# Reshaping a minibinder against a Limnohabitans integrase

The starting design is an 85-residue minibinder that rests mainly its third and fourth helices against an integrase from unclassified Limnohabitans, possibly a single domain of that protein.

Target: MAAAKSLTPAELQRVLAYIDTQAYAQRNRAMLMMTVAAGLRVSEVAGLTLGDVLDSTGAVRSEVFLASHRVKHGHARTIFINSRLQQELATFIATRTHLDPSFPLFASHRGPRRHFSPNTLAQHFYWLYRKAGVSGASSHSGRKTFLTSLASQGISVFVLAKLAGHKDIKTTMRYVTTSDDMLRKAVELV

Starting design: SENEGLSPKQIDVAREFARRLAERDPRLEAEYREKERELARFLAAGNEEGARIVGSEFVVFIIDPSDEDDDDSELAELLEALARV

Folding the sequences together gives this model.
């Protein structure tokens, strides 16, 4: 089994440029950016609803709570949405005519109430990277890119682990601390 | 300098943990070997910045080793080891 690679900045721009020439460009940009800028797994992206990302005023949230039944290993976590990703989401959502909170954020071509299946969305990313000319990438590459970008900029291992969804990591180190503010600031680096 | 990441000693710690993880899980061995080859190429070329970036990617390898894993046990040991150096 070949492991997913992270995307270089040039490869990310190539993928975005390819998306912009295709149908559903704003949706597909936002789906990609959920992985590369917020670190979501494909199954988590597929399950998002409008209510997850829009507050009661219709503004894009800076934090999205993923309940335990919605994540691979059952550990609920908060996803932090940085300013760049908030803008991408707002741009995409402005193209929608029906904003029922229960509707999928990223609807499949089958209708505004139809989520992608996780498998269909994984295949979407696989073919997206191949058609954009990026070899070695897979559906996990966006999340890898998110974590690698932060690691290369010196974000601590503990903050990276929290952003990746590791919860309640036991450690005896007294200086290893996190807060939501630290996580929120960290994601602004992507 | 824009790289405020791990020290050289901390990178060596991360590499050791990544090696042990790859030895216990054959599905990860190819990724681990590729990262070691990439590091060796940067070191041979004298590319200190590239070496530091790839060194930091060993941490990501441990945190998110593949679509299949989300194991906290190695991470806790890594955090303790990094604090000591």
């Amino acid at each position: 089994m070949a492991a997913a690679k992270s995307l270089t900045p040039a490869e990310l721009q190539r993928v975005l440029a390819y998306i912009d020439t295709q149908a559903y460009a704003q949706r597909n940009r936002a789906m990609l950016m959920m992985t590369v800028a917020a670190g979501l797994r494909v199954s988590e992206v597929a399950g998002l609803t409008l209510g997850d990302v829009l507050d009661s005023t219709g503004a894009v949230r800076s934090e999205v709570f993923l309940a335990s039944h919605r994540v691979k290993h059952g550990h609920a976590r908060t996803i932090f949405i940085n300013s760049r990703l908030q803008q991408e989401l707002a741009t995409f959502i402005a193209t929608r005519t029906h904003l029922d909170p229960s509707f999928p954020l990223f609807a499949s071509h089958r209708g505004p109430r139809r989520h992608f299946s996780p498998n269909t969305l994984a295949q979407h990313f696989y073919w997206l990277y191949r058609k954009a000319g990026v070899s070695g990438a897979s559906s996990h590459s966006g999340r890898k890119t998110f974590l690698t970008s932060l690691a290369s900029q010196g974000i601590s291992v503990f903050v990276l682990a929290k952003l990746a969804g590791h919860k309640d990591i036991k450690t005896t180190m007294r200086y290893v601390t996190t807060s939501d503010d630290m996580l929120r600031k960290a994601v602004e680096l992507v | 300098s824009e790289n405020e990441g791990l020290s050289p000693k901390q990178i060596d710690v991360a590499r050791e943990f990544a090696r042990r993880l790859a030895e216990r899980d054959p599905r990860l061995e190819a990724e681990y070997r590729e990262k070691e080859r990439e590091l060796a190429r940067f070191l041979a070329a004298g590319n200190e910045e590239g070496a530091r970036i790839v060194g930091s990617e060993f941490v990501v390898f441990i945190i998110d080793p593949s679509d299949e894993d989300d194991d906290d046990s190695e991470l806790a040991e890594l955090l303790e080891a990094l604090a000591r150096v």

On binder helix 3, V59, V60 and I63 cover a hydrophobic patch formed by target L147, V157, L160 and A161, while D64 forms a salt bridge with target R143. Helix 4 lays L75, L79 and L82 across a surface that includes target V157, F158 and H166. From helix 2, E31 pairs with target K144.

All structures and outcomes here are computed predictions, untested by experiment. Each mutant is built on the best design so far, called the current lead. Residues belong to the binder unless marked as the target's.

## 1. E4→Q

The modelled interface after E4→Q is plausibly more stable. This loop residue only grazes target G154, with or without its charge. Elsewhere, I63 gains contact with target V157 and D72 stops resting against target H166, but neither change clearly explains the gain. This mutant becomes the current lead.

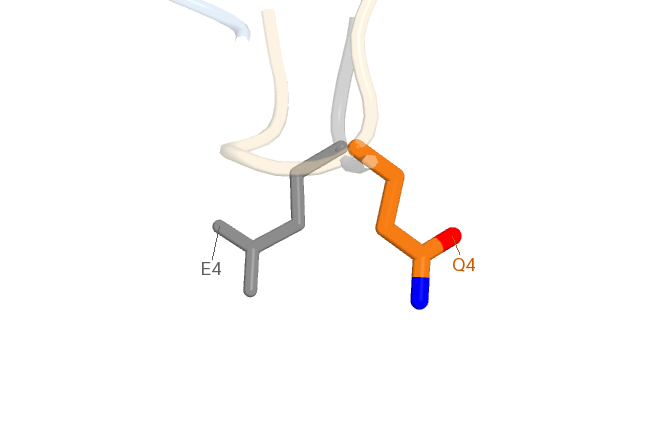
E4→Q, with the old side chain gray and the new one orange; target residues, blue in close-ups, are too distant to appear here. Throughout, dashed lines are the polar contacts of just the one model drawn; the text counts only contacts that most of the models share.

## 2. E2→F, I63→Y and E80→L

Relative to the current lead, E2→F, I63→Y and E80→L make a far poorer predicted binder. The mutant cannot be placed reliably, so only the old contacts offer clues. E2 has no steady partner, I63 nestles against target V157, L160 and A161, and E80 hydrogen-bonds to target T172. Tyrosine may crowd the patch, and leucine cannot keep those hydrogen bonds. None is retained.

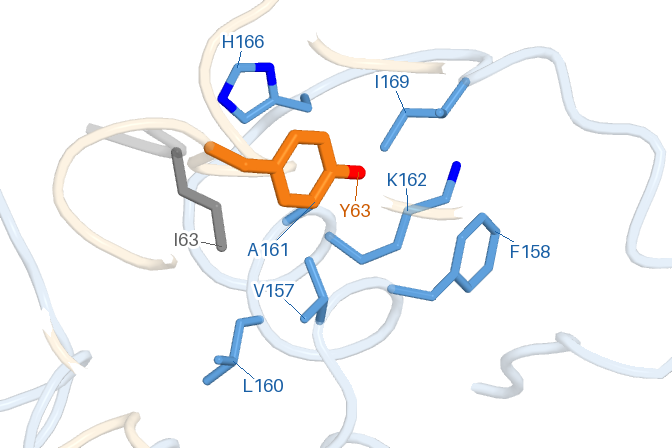
I63→Y laid onto the earlier pose, near target V157, L160, A161 and H166.

## 3. Q4→L, E57→N and V60→G

Should Q4→L, E57→N and V60→G be adopted, the target is predicted to be held far more weakly. No dependable binding position emerges. In the lead, Q4 is peripheral, E57 contacts target S6 and T148, and V60 covers target L147 and T148. Glycine would remove that cover and could loosen helix 3, though its effect is not isolated. The lead stands.

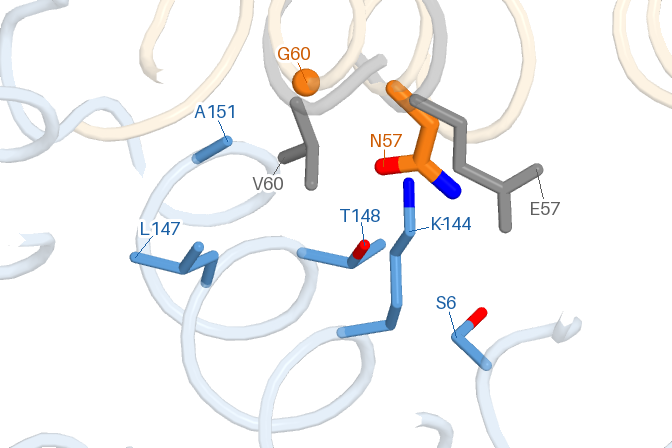
E57→N and V60→G laid onto the earlier pose, with target S6, L147 and T148.

## 4. E31→K and L82→M

If E31→K and L82→M are engineered in, the target is expected to find the binder an essentially unchanged partner. K31 stays against target A3 but loses the salt bridge to target K144, which pairs with D64 instead, perhaps compensating. M82 meets target V157 as leucine does. Neither is kept.

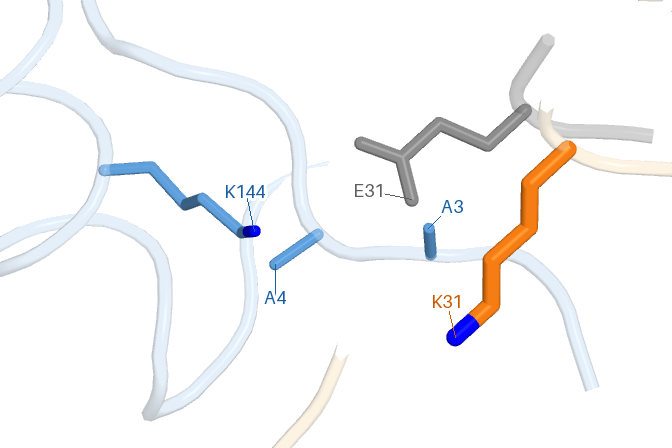
E31→K beside target A3, A4 and K144.

## 5. E80→G

E80→G is expected to weaken binding. The glutamate hydrogen-bonds to target T172, including its backbone, whereas glycine makes no lasting contact. Losing these bonds, or placing a flexible residue within helix 4, could account for the decline. E80 stays.

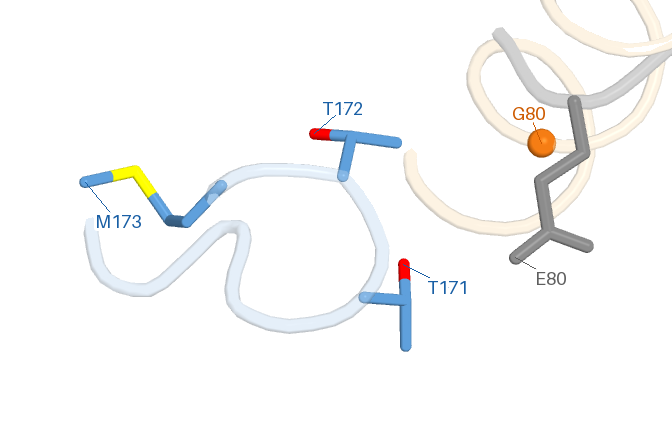
E80→G beside target T171, T172 and M173.

## 6. D70→G

With D70→G, the binder may well bind far more avidly, according to the prediction. The loop aspartate only brushes target H73 and H166, and glycine only brushes the latter. Nearby D67, however, gains a salt bridge to target R41 and a hydrogen bond to target H140, while I63, D64 and L75 lose some contact. Glycine may let the loop bend so that D67 sits better, or ease repulsion within an acidic stretch. The replacement is carried forward.

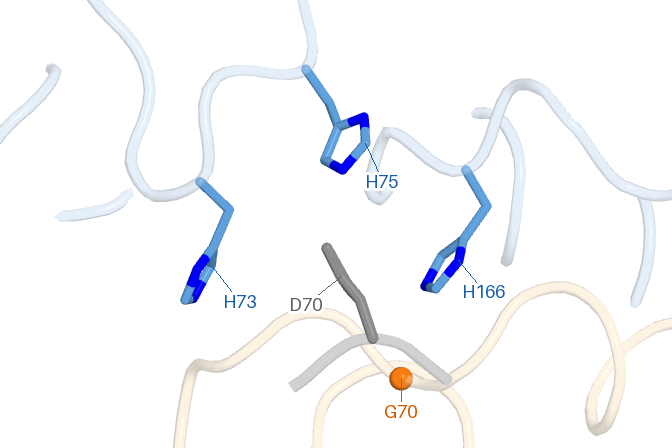
D70→G near target H73, H75 and H166.

## 7. D72→Q and L78→D

After D72→Q and L78→D, the computed interface is plausibly far less stable. The mutant's placement is uncertain. In the lead, D72 hydrogen-bonds to target H166, despite lying near the like charge of target D168, and L78 skims target V157. Aspartate at 78 would bring charge toward a hydrophobic surface and might destabilize the helix, but either replacement could be responsible. Both are dropped.

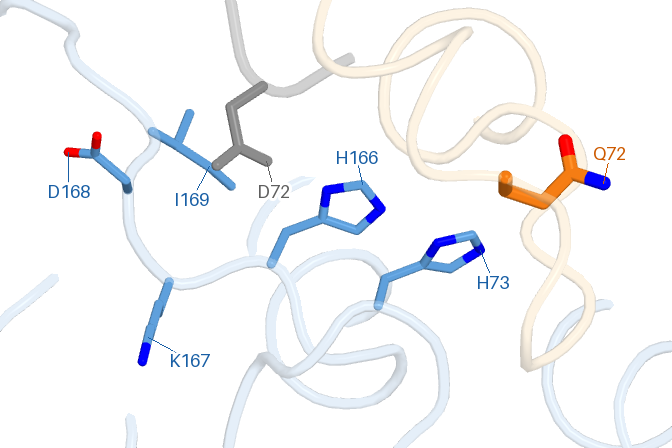
D72→Q laid onto the earlier pose, near target H166, K167 and D168.

## 8. R52→S, L75→Y and L78→Y

Compared with the current lead, R52→S, L75→Y and L78→Y give a much poorer predicted binder. There is no trustworthy complex to inspect. Serine is probably too short to keep the hydrogen bond from R52 to the backbone of target S152. The bulky tyrosines may not fit where L75 meets target H166 and L78 approaches target V157. The lead is unchanged.

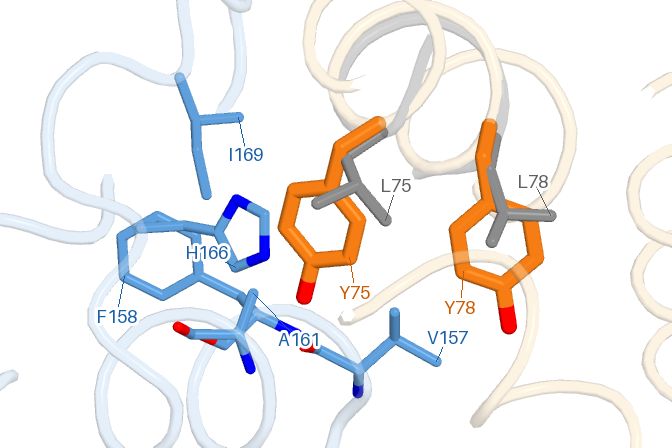
L75→Y and L78→Y laid onto the earlier pose, with target V157, F158 and H166.

## 9. E2→I

Should E2→I be adopted, the target is predicted to be held about equally tightly. Neither glutamate nor isoleucine finds a steady partner from this loop position, so the added hydrophobic surface goes unused. The mutant is set aside.

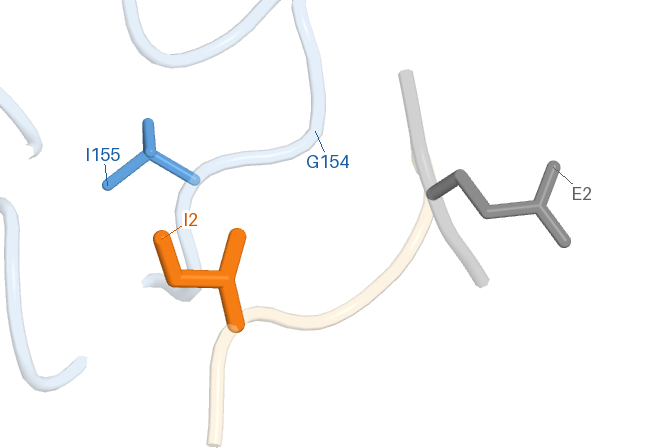
E2→I near target G154 and I155, with the old binder laid onto the new pose.

## 10. E57→L

If E57→L is built in, the target is expected to find the binder a tighter partner. Leucine gives up the hydrogen bond to target S6 but still lies against target T148. The binder shifts: Q4 makes a backbone hydrogen bond with target G154, L6 reaches target V157, and I53 meets target S152. Some contacts of S56 and V60 go, as does the salt bridge from D67 to target R41. A nonpolar, helix-favoring side chain may be easier to bury here than a charge. This is the new lead.

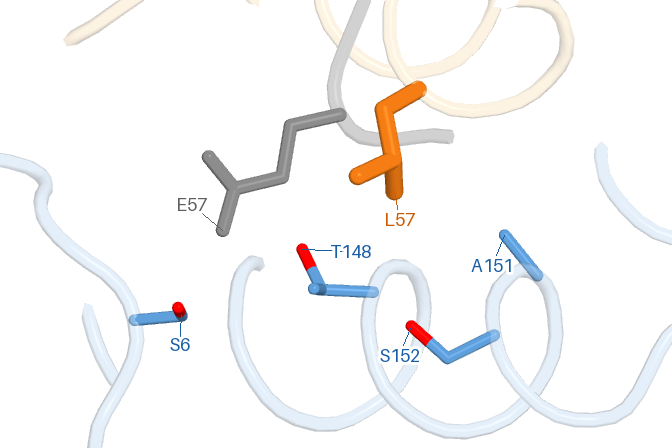
E57→L with target S6, T148, A151 and S152.

## 11. E31→D and A76→T

Together, E31→D and A76→T are expected to improve binding. The shorter D31 loses the salt bridge to target K144. Where A76 scarcely reaches target I169, threonine sits against it and hydrogen-bonds to target H166, as suits a side chain with both a methyl and a hydroxyl. L79 also meets that histidine, while Q4 loses its backbone bond. T76 looks the likelier contributor, but is not tested alone. Both go forward.

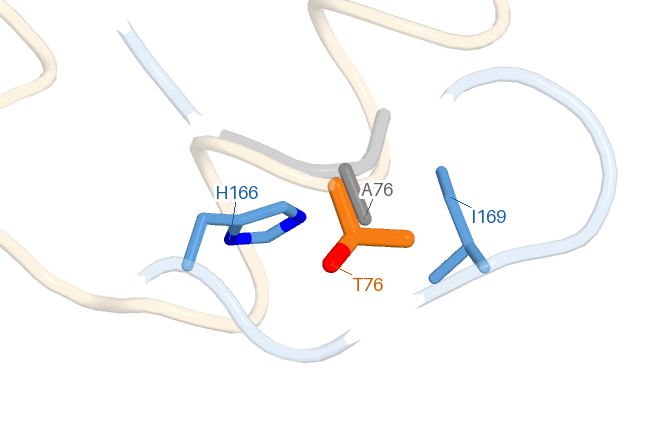
A76→T beside target H166 and I169.

## 12. E2→I, N3→Y and D64→M

With E2→I, N3→Y and D64→M, the modelled binder may well bind more avidly. Positions 2 and 3, previously almost idle, now engage. I2 lies against target I155, M182 and K185 and pairs its backbone with that of target S156, while Y3 covers target G154, I155 and L189. M64 leans on target K144, giving up the aspartate's hydrogen bonds. Salt bridges return between D31 and target K144 and between D67 and target R41.

Since E2→I alone makes little difference on an earlier lead, its new contacts may depend on Y3 or on the intervening shift in pose. All three replacements join the lead.

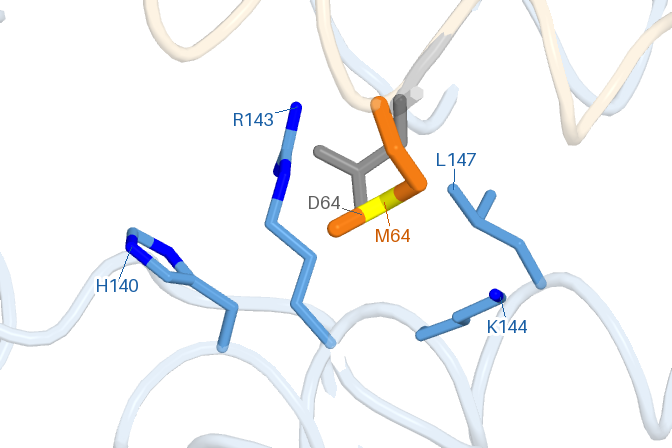
D64→M among target H140, R143, K144 and L147.

## 13. R27→I and I63→K

The predicted interface after R27→I and I63→K is plausibly much less stable. No convincing arrangement of the complex is found. In the lead, R27 rests on target M1, and I63 lightly touches target L147, A161 and A164. Lysine would bring a charge into this nonpolar patch, a likely cost, although R27→I may contribute. Both are discarded.

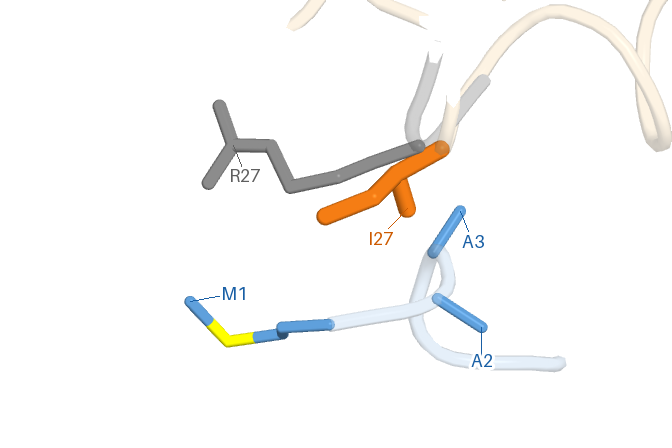
R27→I laid onto the earlier pose, beside target M1, A2 and A3.

## 14. E49→R

Relative to the current lead, E49→R makes a roughly equivalent predicted binder. E49 has no stable contact, and arginine just reaches target Q153. I63 and M64 gain contacts while the salt bridges to target K144 and R41 disappear, changes that may cancel out. The lead keeps E49.

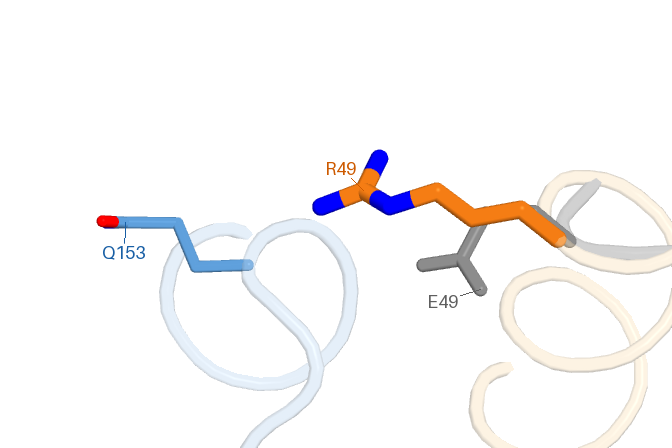
E49→R near target Q153.

## 15. L82→I

Should L82→I be adopted, the computed hold on the target stays about the same. Leucine skims target V157 and F158, whereas isoleucine settles against the phenylalanine, and D72 gains a hydrogen bond to target H166. Like the earlier methionine, this suggests a site tolerant of similar hydrophobic residues. L82 remains.

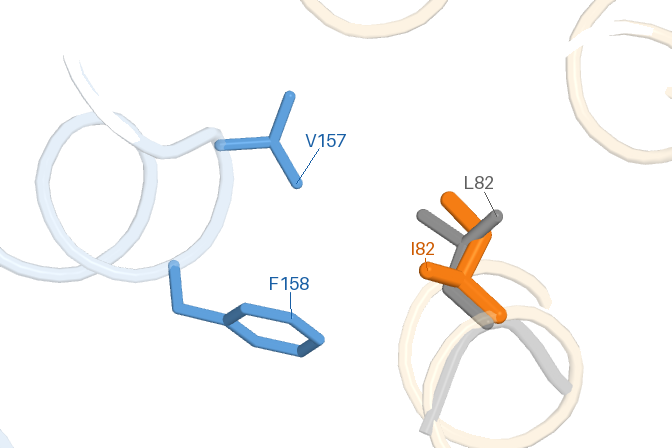
L82→I beside target V157 and F158.

## 16. R27→S, A30→G and V54→T

If R27→S, A30→G and V54→T are introduced, the target is expected to find much the same partner. S27 exchanges arginine's packing against target M1 for a hydrogen bond to its backbone, and Q4 regains its backbone bond with target G154. Positions 30 and 54 make no persistent target contact before or after. None is adopted.

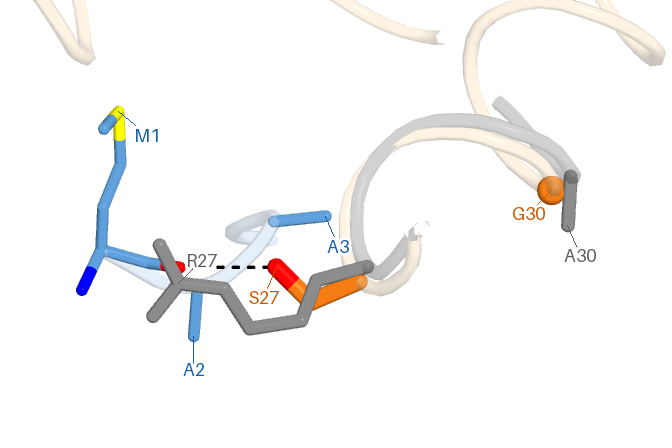
R27→S and A30→G near target M1, A2 and A3.

## 17. R27→S and E49→R

R27→S with E49→R is expected to leave binding about as it is. Serine loses the contact with target M1 and only grazes target A2, while neither residue at 49 engages the target. Both sites appear peripheral, and the lead stands.

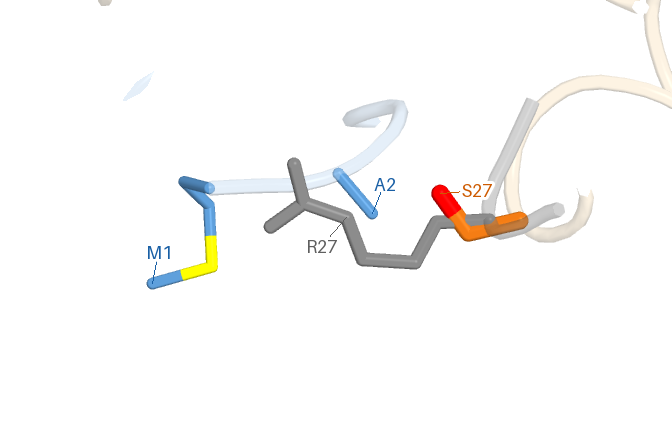
R27→S beside target M1 and A2.

## The final design and what the target favors

The best design overall is mutant 12, predicted to bind far better than the start, with a confidently modelled interface. It carries E2→I, N3→Y, E4→Q, E31→D, E57→L, D64→M, D70→G and A76→T.

Final design: SIYQGLSPKQIDVAREFARRLAERDPRLEADYREKERELARFLAAGNEEGARIVGSLFVVFIIMPSDEDGDDSELTELLEALARV

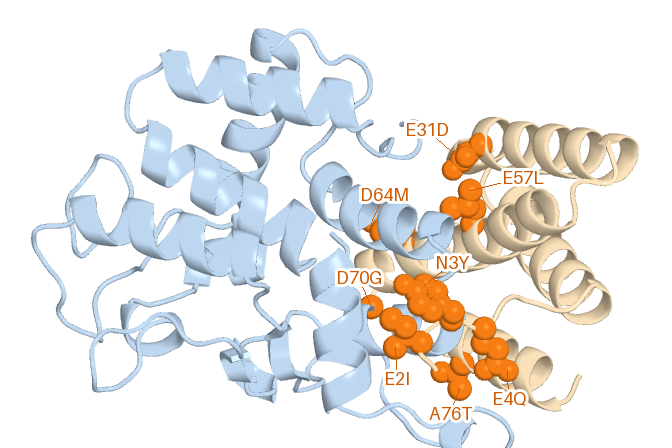
The final complex, with the target pale blue, the binder pale orange and the side chains that differ from the start as orange spheres.

The predictions favor a central face of medium-sized nonpolar side chains: L57, V59 and V60 against target T148, V157 and L147, and L75 and L79 around target F158, A161 and H166. Hydrophobic I2 and aromatic Y3, which arrive together with M64, extend this face toward target I155, M182 and L189.

Around it, they favor well-placed polar groups, with acidic D67 at target R41 and R143 and the hydroxyl of T76 at target H166. Glycine at loop position 70, leucine at 57 and glutamine at 4 each help on their own, and each removes a negative charge. Glutamate is nevertheless preferred to glycine at 80, although its early hydrogen bonds are absent from the final interface. Positions 27, 49 and 82 allow some variation.

The predictions disfavor combinations that strip the side chain from 60, put charge at 63 or 78, or place tyrosine at 63, 75 or 78. Individual blame there is inferred, but the favored binder keeps these positions aliphatic and close to their original size.